Single-residue changes in a minibinder against a Coccomyxa ubiquitin-like domain

The target was a ubiquitin-like domain-containing protein from Coccomyxa, possibly represented here by just one domain.

Target sequence: MQASEDAGNKWVYVKVKRKKSTFFLHIDLTETILEVKAKLQDLIQKDPKEMKLFREGAELQDSLTLADSKVENGDTLALTFALLDEPNSFEEIDITPHDGVGEE

Starting binder sequence: SVRIPVRDKNGNVVAIAEVEVLRIKGNVYIRVRGYKLVKIKDDDEFLEYVLDALRRDKRLAELVSEAKGIRVRLLN

Predicted structure:
């Protein structure tokens, strides 16, 4: 099994980013994209059907594993939600850094 | 929820983190709301300071090592 049980591996090895949020997920690369969305569901309380995950701009498929999807330890994925009024439409990816102090 | 200071590598407080621990279906999750006090352009640098603050807090350290996921949300 994976070194994720090792105290030296700091508990987190995949980042998921959306707007001002970063999610650090302690997961195994043999987990599926759907299982990743299920963990996000626990944190966000949105149905996985309302989520898309992307690697390097390409949408990841629910039935594939992180490893199948070429995701490696420490990688960053983008997350988008379905639009409230148009659930078949999704947000555009927005993971640019935000400096966070007041207005500019 | 618990409020902790987030410090840079020189020990200066650069943010305040509000930390909430969630238990959902037997799993531990941590939600952090970060209020930056200074400009830090490098998001990954800032996030490392947040994680370090969580690991150094004696009340939170064990829960952080248990957590299946940590959400850090910036509020300003």
């Amino acid at each position: 099994m994976q070194a994720s049980e090792d105290a030296g591996n700091k508990w987190v090895y995949v980042k998921v980013k959306r707007k001002k949020s970063t999610f650090f997920l302690h997961i195994d690369l043999t987990e599926t994209i759907l299982e990743v969305k299920a963990k996000l569901q626990d944190l966000i309380q949105k149905d996985p059907k309302e989520m898309k995950l992307f690697r390097e701009g390409a949408e990841l498929q629910d039935s594939l594993t992180l490893a199948d999807s070429k995701v490696e330890n420490g990688d960053t994925l983008a997350l988008t939600f379905a639009l409230l009024d148009e659930p078949n439409s999704f947000e555009e990816i927005d993971i640019t850094p935000h400096d966070g102090v007041g207005e500019e | 929820s618990v409020r902790i200071p987030v410090r840079d590598k020189n020990g200066n407080v650069v943010a305040i983190a509000e930390v909430e621990v969630l238990r959902i279906k037997g799993n531990v999750y941590i939600r952090v709301r970060g209020y930056k006090l200074v400009k830090i352009k490098d998001d990954d640098e800032f996030l490392e300071y947040v994680l370090d603050a969580l690991r150094r807090d004696k009340r939170l350290a064990e829960l952080v090592s248990e957590a299946k996921g940590i959400r850090v949300r910036l509020l300003n």

Every structure and binding effect described here was predicted by computation, and none was measured.

1. Binder Ala67, a loop residue that only grazed target His26, was changed to Thr. The variant was predicted to bind worse than the starting design, which remained the working design. Thr67 made no lasting contact with the target. Its branched side chain may have suited the loop less well, but the contacts offered no clear explanation.

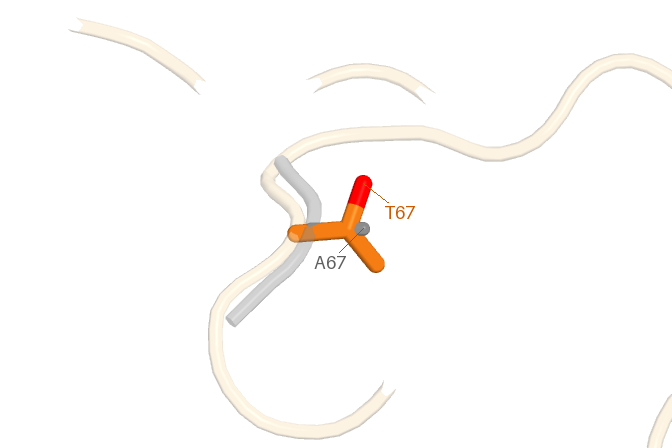
Ala67 to Thr, with the old side chain in gray and the new one in orange; target residues, blue in the close-ups, are too distant to appear here. In every panel, a dashed line is a polar contact in that particular model; the description keeps to bonds found in a majority of the models.

2. Binder Tyr29, on the third strand, was changed to Asn. The tyrosine had hydrogen-bonded to Asp42 and packed against Asp42 and Leu43 in a target helix. The calculation disfavored the change. Asn29 touched only Leu43, while binder Arg71 gained a hydrogen bond to the Leu43 backbone. Although Asn can donate hydrogen bonds, it was probably too short to reach Asp42.

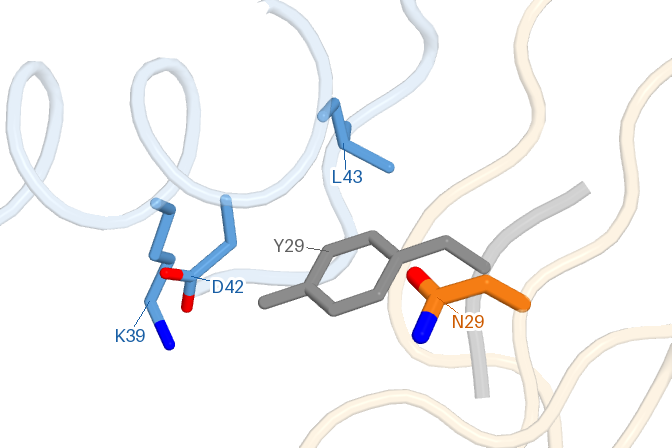
Tyr29 to Asn, with target Lys39, Asp42 and Leu43.

3. Binder Ile70, whose backbone hydrogen-bonded to that of target Phe24 and helped pair the fourth binder strand with a target strand, was changed to Leu. This was expected to reduce affinity. Leu70 kept the bond and even added packing against Phe24, so the contacts did not account for the loss. Ile branches at its beta carbon and may have stabilized the strand better.

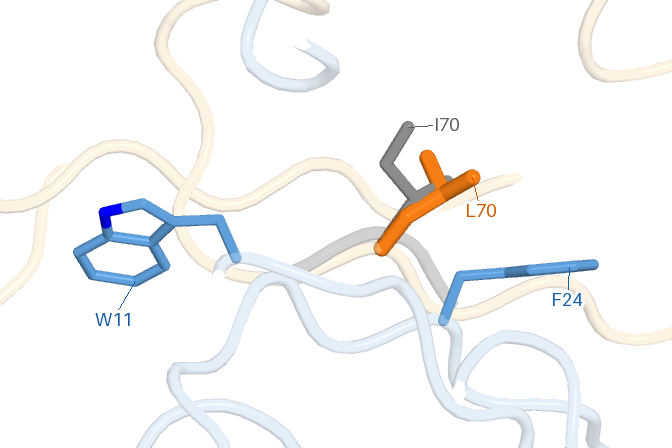
Ile70 to Leu, with target Trp11 and Phe24.

4. Binder Tyr29, the partner of target Asp42 and Leu43, was changed to Ile. The change was predicted to be damaging. Ile29 retained only Leu43, and binder Ile24 also lost its packing on Asp42. Elsewhere, binder Glu48 gained a hydrogen bond to target Tyr13 and a salt bridge to target Lys15, and binder Leu51 packed on Tyr13. These additions apparently did not make up for the loss of Asp42.

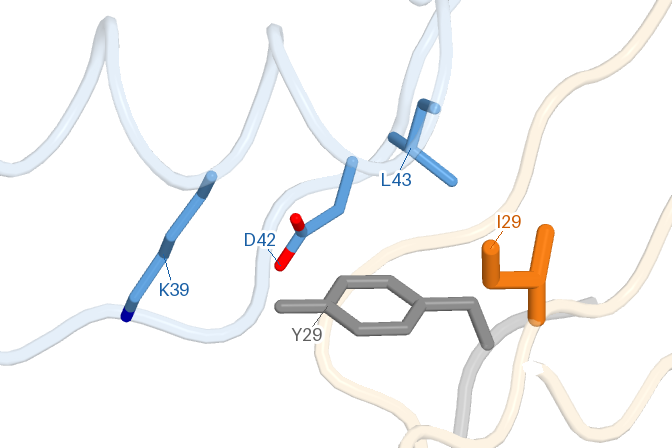
Tyr29 to Ile, with target Lys39, Asp42 and Leu43.

5. Binder Val72, on the fourth strand, was changed to Leu. The valine had shared a backbone hydrogen bond with target Thr22 and packed against target Phe24. Worse binding was predicted. Leu72 preserved the bond but lost the packing, while binder Ile70 met Phe24 and binder Arg71 hydrogen-bonded to the backbone of target Leu43. The longer side chain probably fitted poorly in the space beside Phe24.

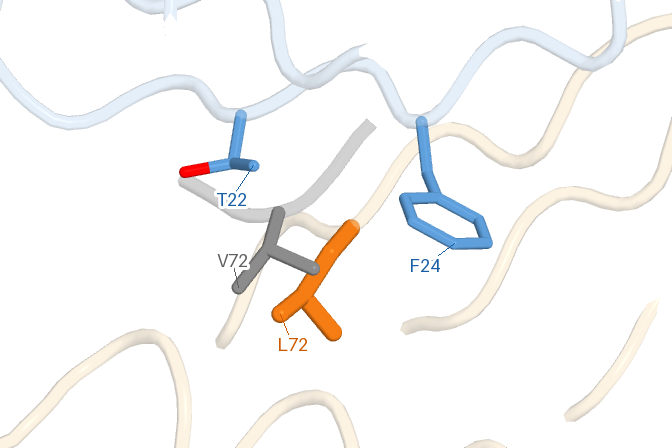
Val72 to Leu, with target Thr22 and Phe24.

6. Binder Tyr29 was changed to Leu, replacing the ring and hydroxyl that had engaged target Asp42 and Leu43. The variant was disfavored by the calculation. Leu29 contacted Leu43 alone. Binder Ile24 left Asp42 and binder Asp43 left target Pro97, while binder Glu48 hydrogen-bonded to target Tyr13 and binder Arg55 packed on target Trp11. These scattered differences suggested that the binder had shifted without its link to Asp42.

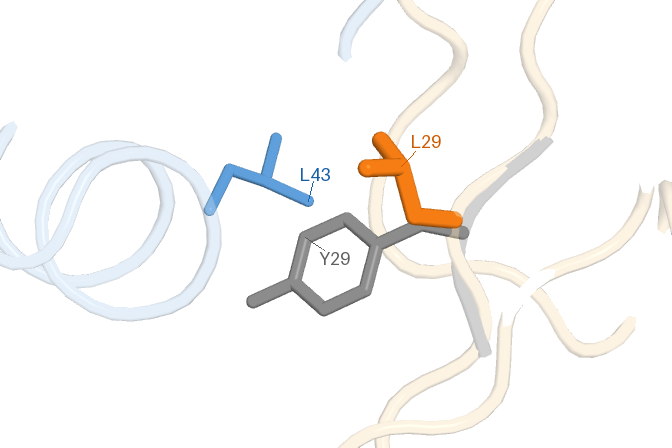
Tyr29 to Leu, with target Leu43 and the earlier binder superposed on the new pose.

7. Binder Leu51, which packed on target Phe24 from the first helix, was changed to Arg. The change was predicted to be tolerated, with no clear gain, and the working design kept Leu. Arg51 lay against both Phe24 and target Tyr13, and binder Ile70 also touched Phe24. The long nonpolar stem of Arg may have substituted for Leu against the aromatic rings.

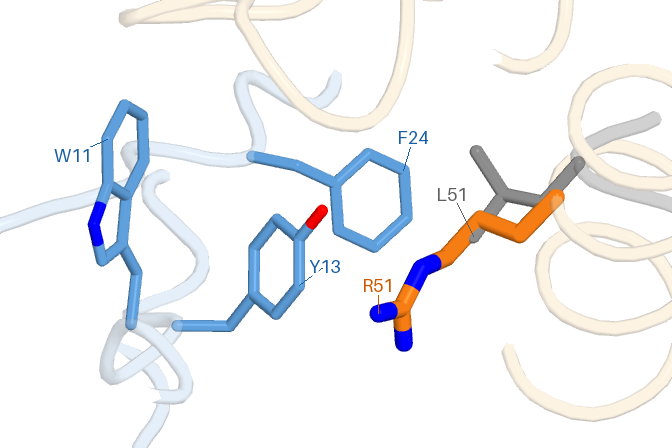
Leu51 to Arg, with target Trp11, Tyr13 and Phe24.

8. Binder Tyr29, which bonded to target Asp42 and rested against both it and Leu43, was changed to Thr. A large reduction in affinity was expected. Thr29 packed only on Leu43. Thr has a hydroxyl, as Tyr does, but holds it close to the backbone, presumably out of reach of Asp42, and offers much less packing surface.

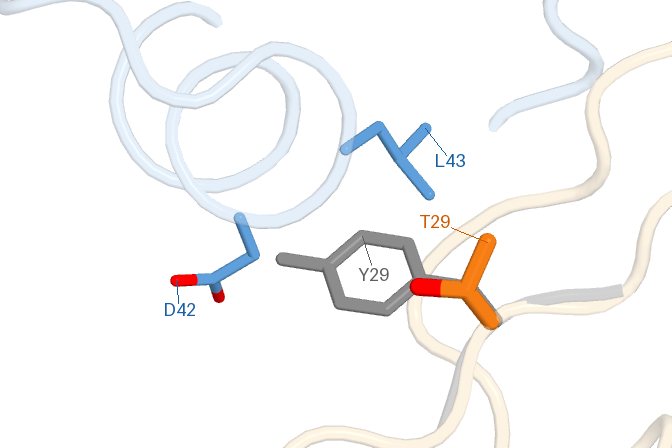
Tyr29 to Thr, with target Asp42 and Leu43 and the earlier binder superposed on the new pose.

9. Binder Leu74, in the loop after the fourth strand, was changed to Phe. Its backbone had hydrogen-bonded to that of target Lys20. The change was predicted to be advantageous, and this variant became the working design. Phe74 made only slight contact with Lys20 and no longer showed the backbone bond, so its contacts left the improvement unexplained.

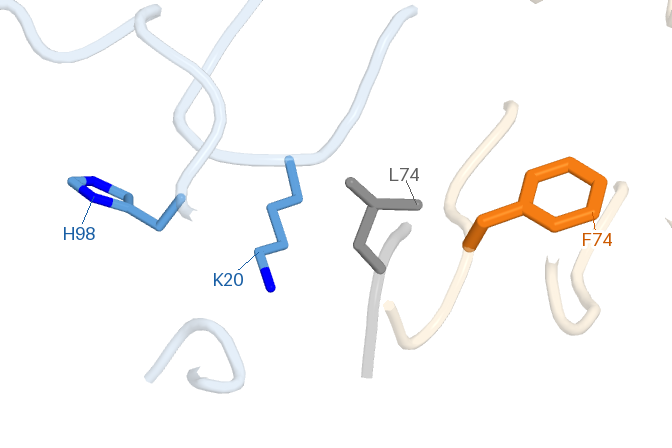
Leu74 to Phe, with target Lys20 and His98.

10. In the working design, now carrying Phe74, binder Val72 was changed to Trp. The valine had paired with the backbone of target Thr22 and packed on target Phe24. The variant was predicted to bind far worse. No reliable bound arrangement emerged, so new contacts could not be assigned. Together with the Leu result, this suggested little room for a side chain larger than Val.

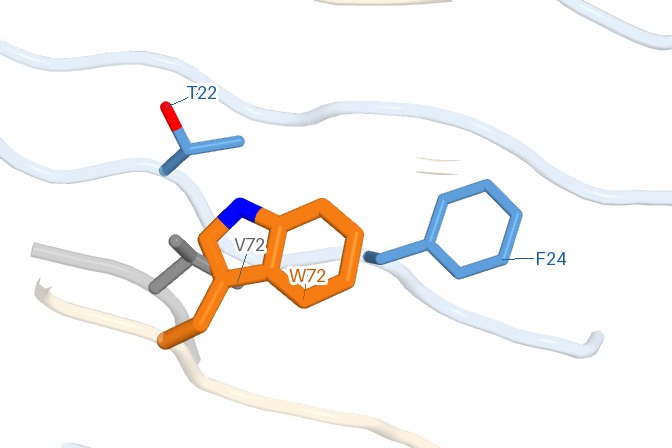
Val72 to Trp, with target Thr22 and Phe24.

11. Binder Tyr29, still in contact with target Asp42 and Leu43, was changed to Ile, this time alongside Phe74. The calculation strongly disfavored the variant. Ile29 again touched only Leu43. The salt bridge from binder Asp44 to target Lys15 gave way to simple packing, and binder Asp43 lost target Pro97. Binder Leu51 gained contact with target Trp11, and binder Lys68 with Leu43. Losing the salt bridge as well as the Asp42 bond may explain the larger penalty.

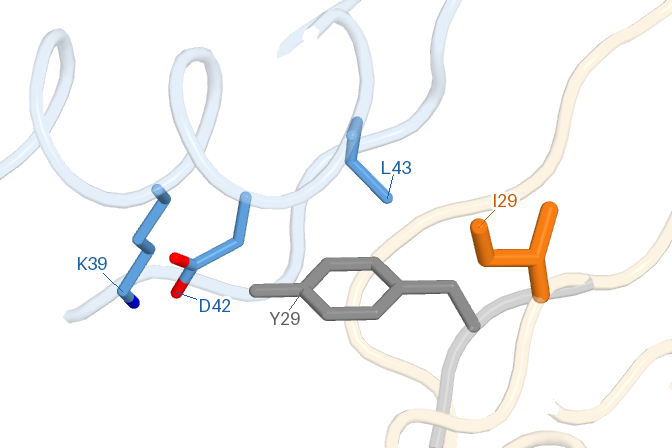
Tyr29 to Ile in the Phe74 background, with target Lys39, Asp42 and Leu43.

12. Binder Tyr29 was changed to Phe, removing just the hydroxyl from the side chain that met target Asp42 and Leu43. This was predicted to be damaging. Phe29 still packed against both residues but could not hydrogen-bond to Asp42. The comparison was the most direct evidence that the hydroxyl contributed beyond the packing of the ring.

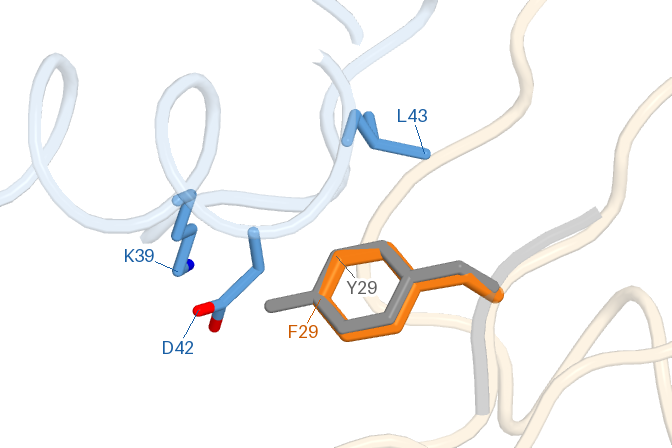
Tyr29 to Phe, with target Lys39, Asp42 and Leu43.

13. Binder Arg73, on the fourth strand, was changed to Lys. The arginine had packed on target Lys20 and hydrogen-bonded to the backbone of target Glu103. Predicted binding was about the same, and Arg was retained. Lys73 only brushed target Lys20 and Ser21. The bond to Glu103, near the end of the target chain, therefore seemed to contribute little.

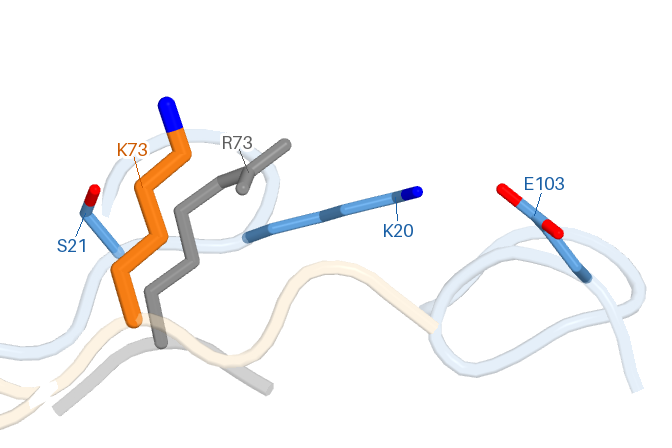
Arg73 to Lys, with target Lys20, Ser21 and Glu103.

14. Binder Arg71, which in the working design packed on target Phe23 from the fourth strand, was changed to Glu. The change was expected to enhance affinity and was carried forward with Phe74. Glu71 packed against target Phe23 and Leu43, and binder Arg31 gained a hydrogen bond to the Leu43 backbone. Reversing the charge may have relieved repulsion with Arg31 and helped position it against the target helix.

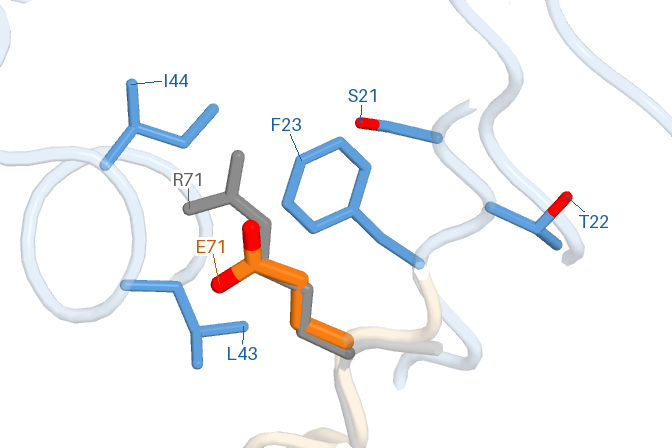
Arg71 to Glu, with target Ser21, Thr22, Phe23, Leu43 and Ile44.

15. Binder Leu51, the helix residue resting on target Phe24, was changed to Met. The calculation showed no clear preference, so the working design stayed as it was. Met51 maintained the Phe24 contact, although binder Asp43 lost its packing on target Pro97. As with Arg, a flexible side chain with enough nonpolar surface appeared sufficient here.

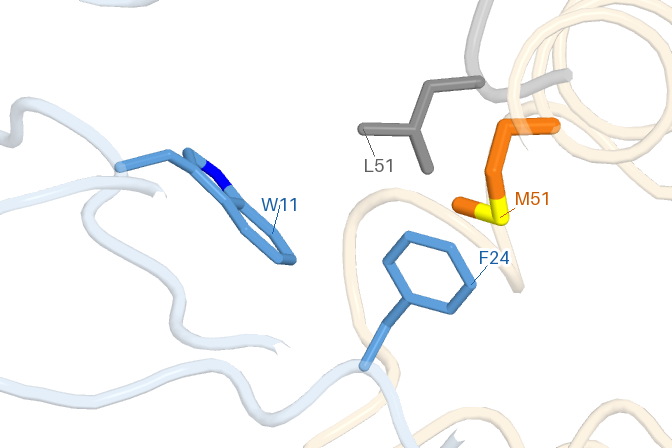
Leu51 to Met, with target Trp11 and Phe24.

16. Binder Ile70, paired through its backbone with target Phe24, was changed to Thr. The variant was predicted to bind worse. The backbone bond persisted, so the contacts again gave no explanation. Thr kept the beta branch but was smaller and polar, whereas Leu had been nonpolar without that branch. The position may have needed both properties.

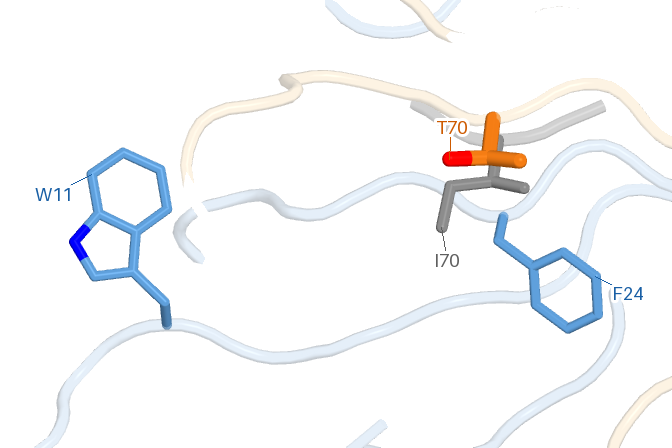
Ile70 to Thr, with target Trp11 and Phe24.

17. Binder Lys68, a loop residue whose backbone hydrogen-bonded to that of target His26, was changed to Leu. The change was predicted to be severely damaging. The complex could not be modelled with confidence. Loss of a backbone bond would not follow directly from a new side chain, but Leu may have disturbed the loop leading into the paired strand.

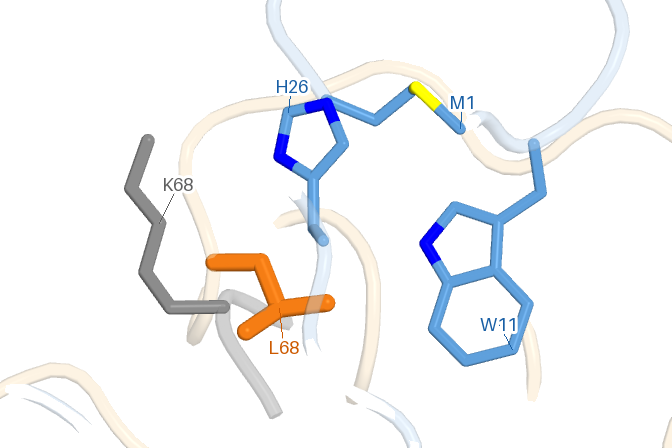
Lys68 to Leu, with target Met1, Trp11 and His26 and the variant superposed on the earlier design's pose.

18. Binder Glu48, which lightly touched target Tyr13 from the first helix, was changed to Met. The change was predicted to be tolerated without clear benefit and was not kept. Met48 made similarly slight contact with Tyr13, suggesting that this position was too peripheral for either charge or nonpolar surface to matter much.

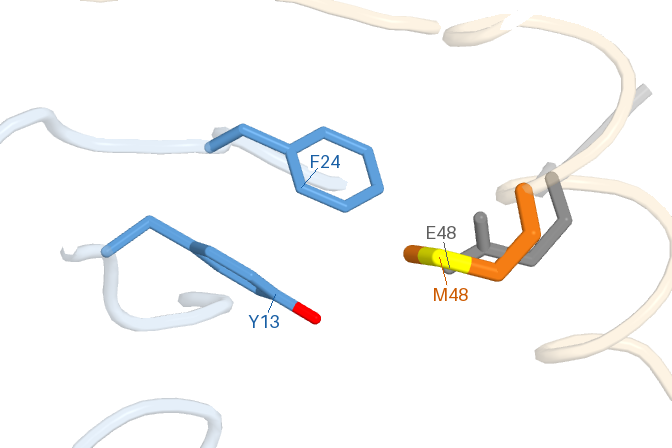
Glu48 to Met, with target Tyr13 and Phe24.

The best design was variant 14, which combined Leu74 to Phe with Arg71 to Glu. It was predicted to bind far better than the starting design, and its interface was modelled with confidence.

Final binder sequence: SVRIPVRDKNGNVVAIAEVEVLRIKGNVYIRVRGYKLVKIKDDDEFLEYVLDALRRDKRLAELVSEAKGIEVRFLN

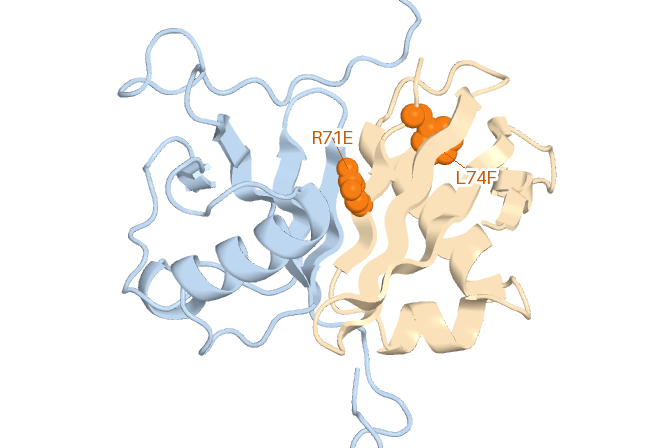
The final complex, with the target in pale blue, the binder in pale orange and the side chains that differ from the start as orange spheres.

Overall, the predictions favored a binder that paired a strand with the target, using backbone hydrogen bonds from binder Lys68, Ile70 and Val72 to target His26, Phe24 and Thr22. Side chains along this stretch mattered too: the calculation preferred nonpolar, beta-branched Ile at 70, compact Val at 72, Lys over Leu at 68 and Ala over Thr at 67. It also favored Glu over Arg at 71, beside target Phe23 and Leu43, and Phe over Leu at 74, the latter for no evident reason.

At the target helix, the predictions favored Tyr at binder position 29, the only residue tried that both packed on Asp42 and Leu43 and hydrogen-bonded to Asp42. Binder Ile24, Lys25 and Arg31 added packing, a salt bridge and a hydrogen bond at this site. The binder helix covered target Phe24 with Leu47 and Leu51, and its acidic Asp43 and Asp44 met the basic patch of target Lys15 and Lys17, although of these four binder positions only 51 was varied. Positions 48, 51 and 73 accepted the substitutions tried. The changes to avoid, according to the predictions, were above all replacing Tyr29, enlarging Val72 and putting Leu at position 68.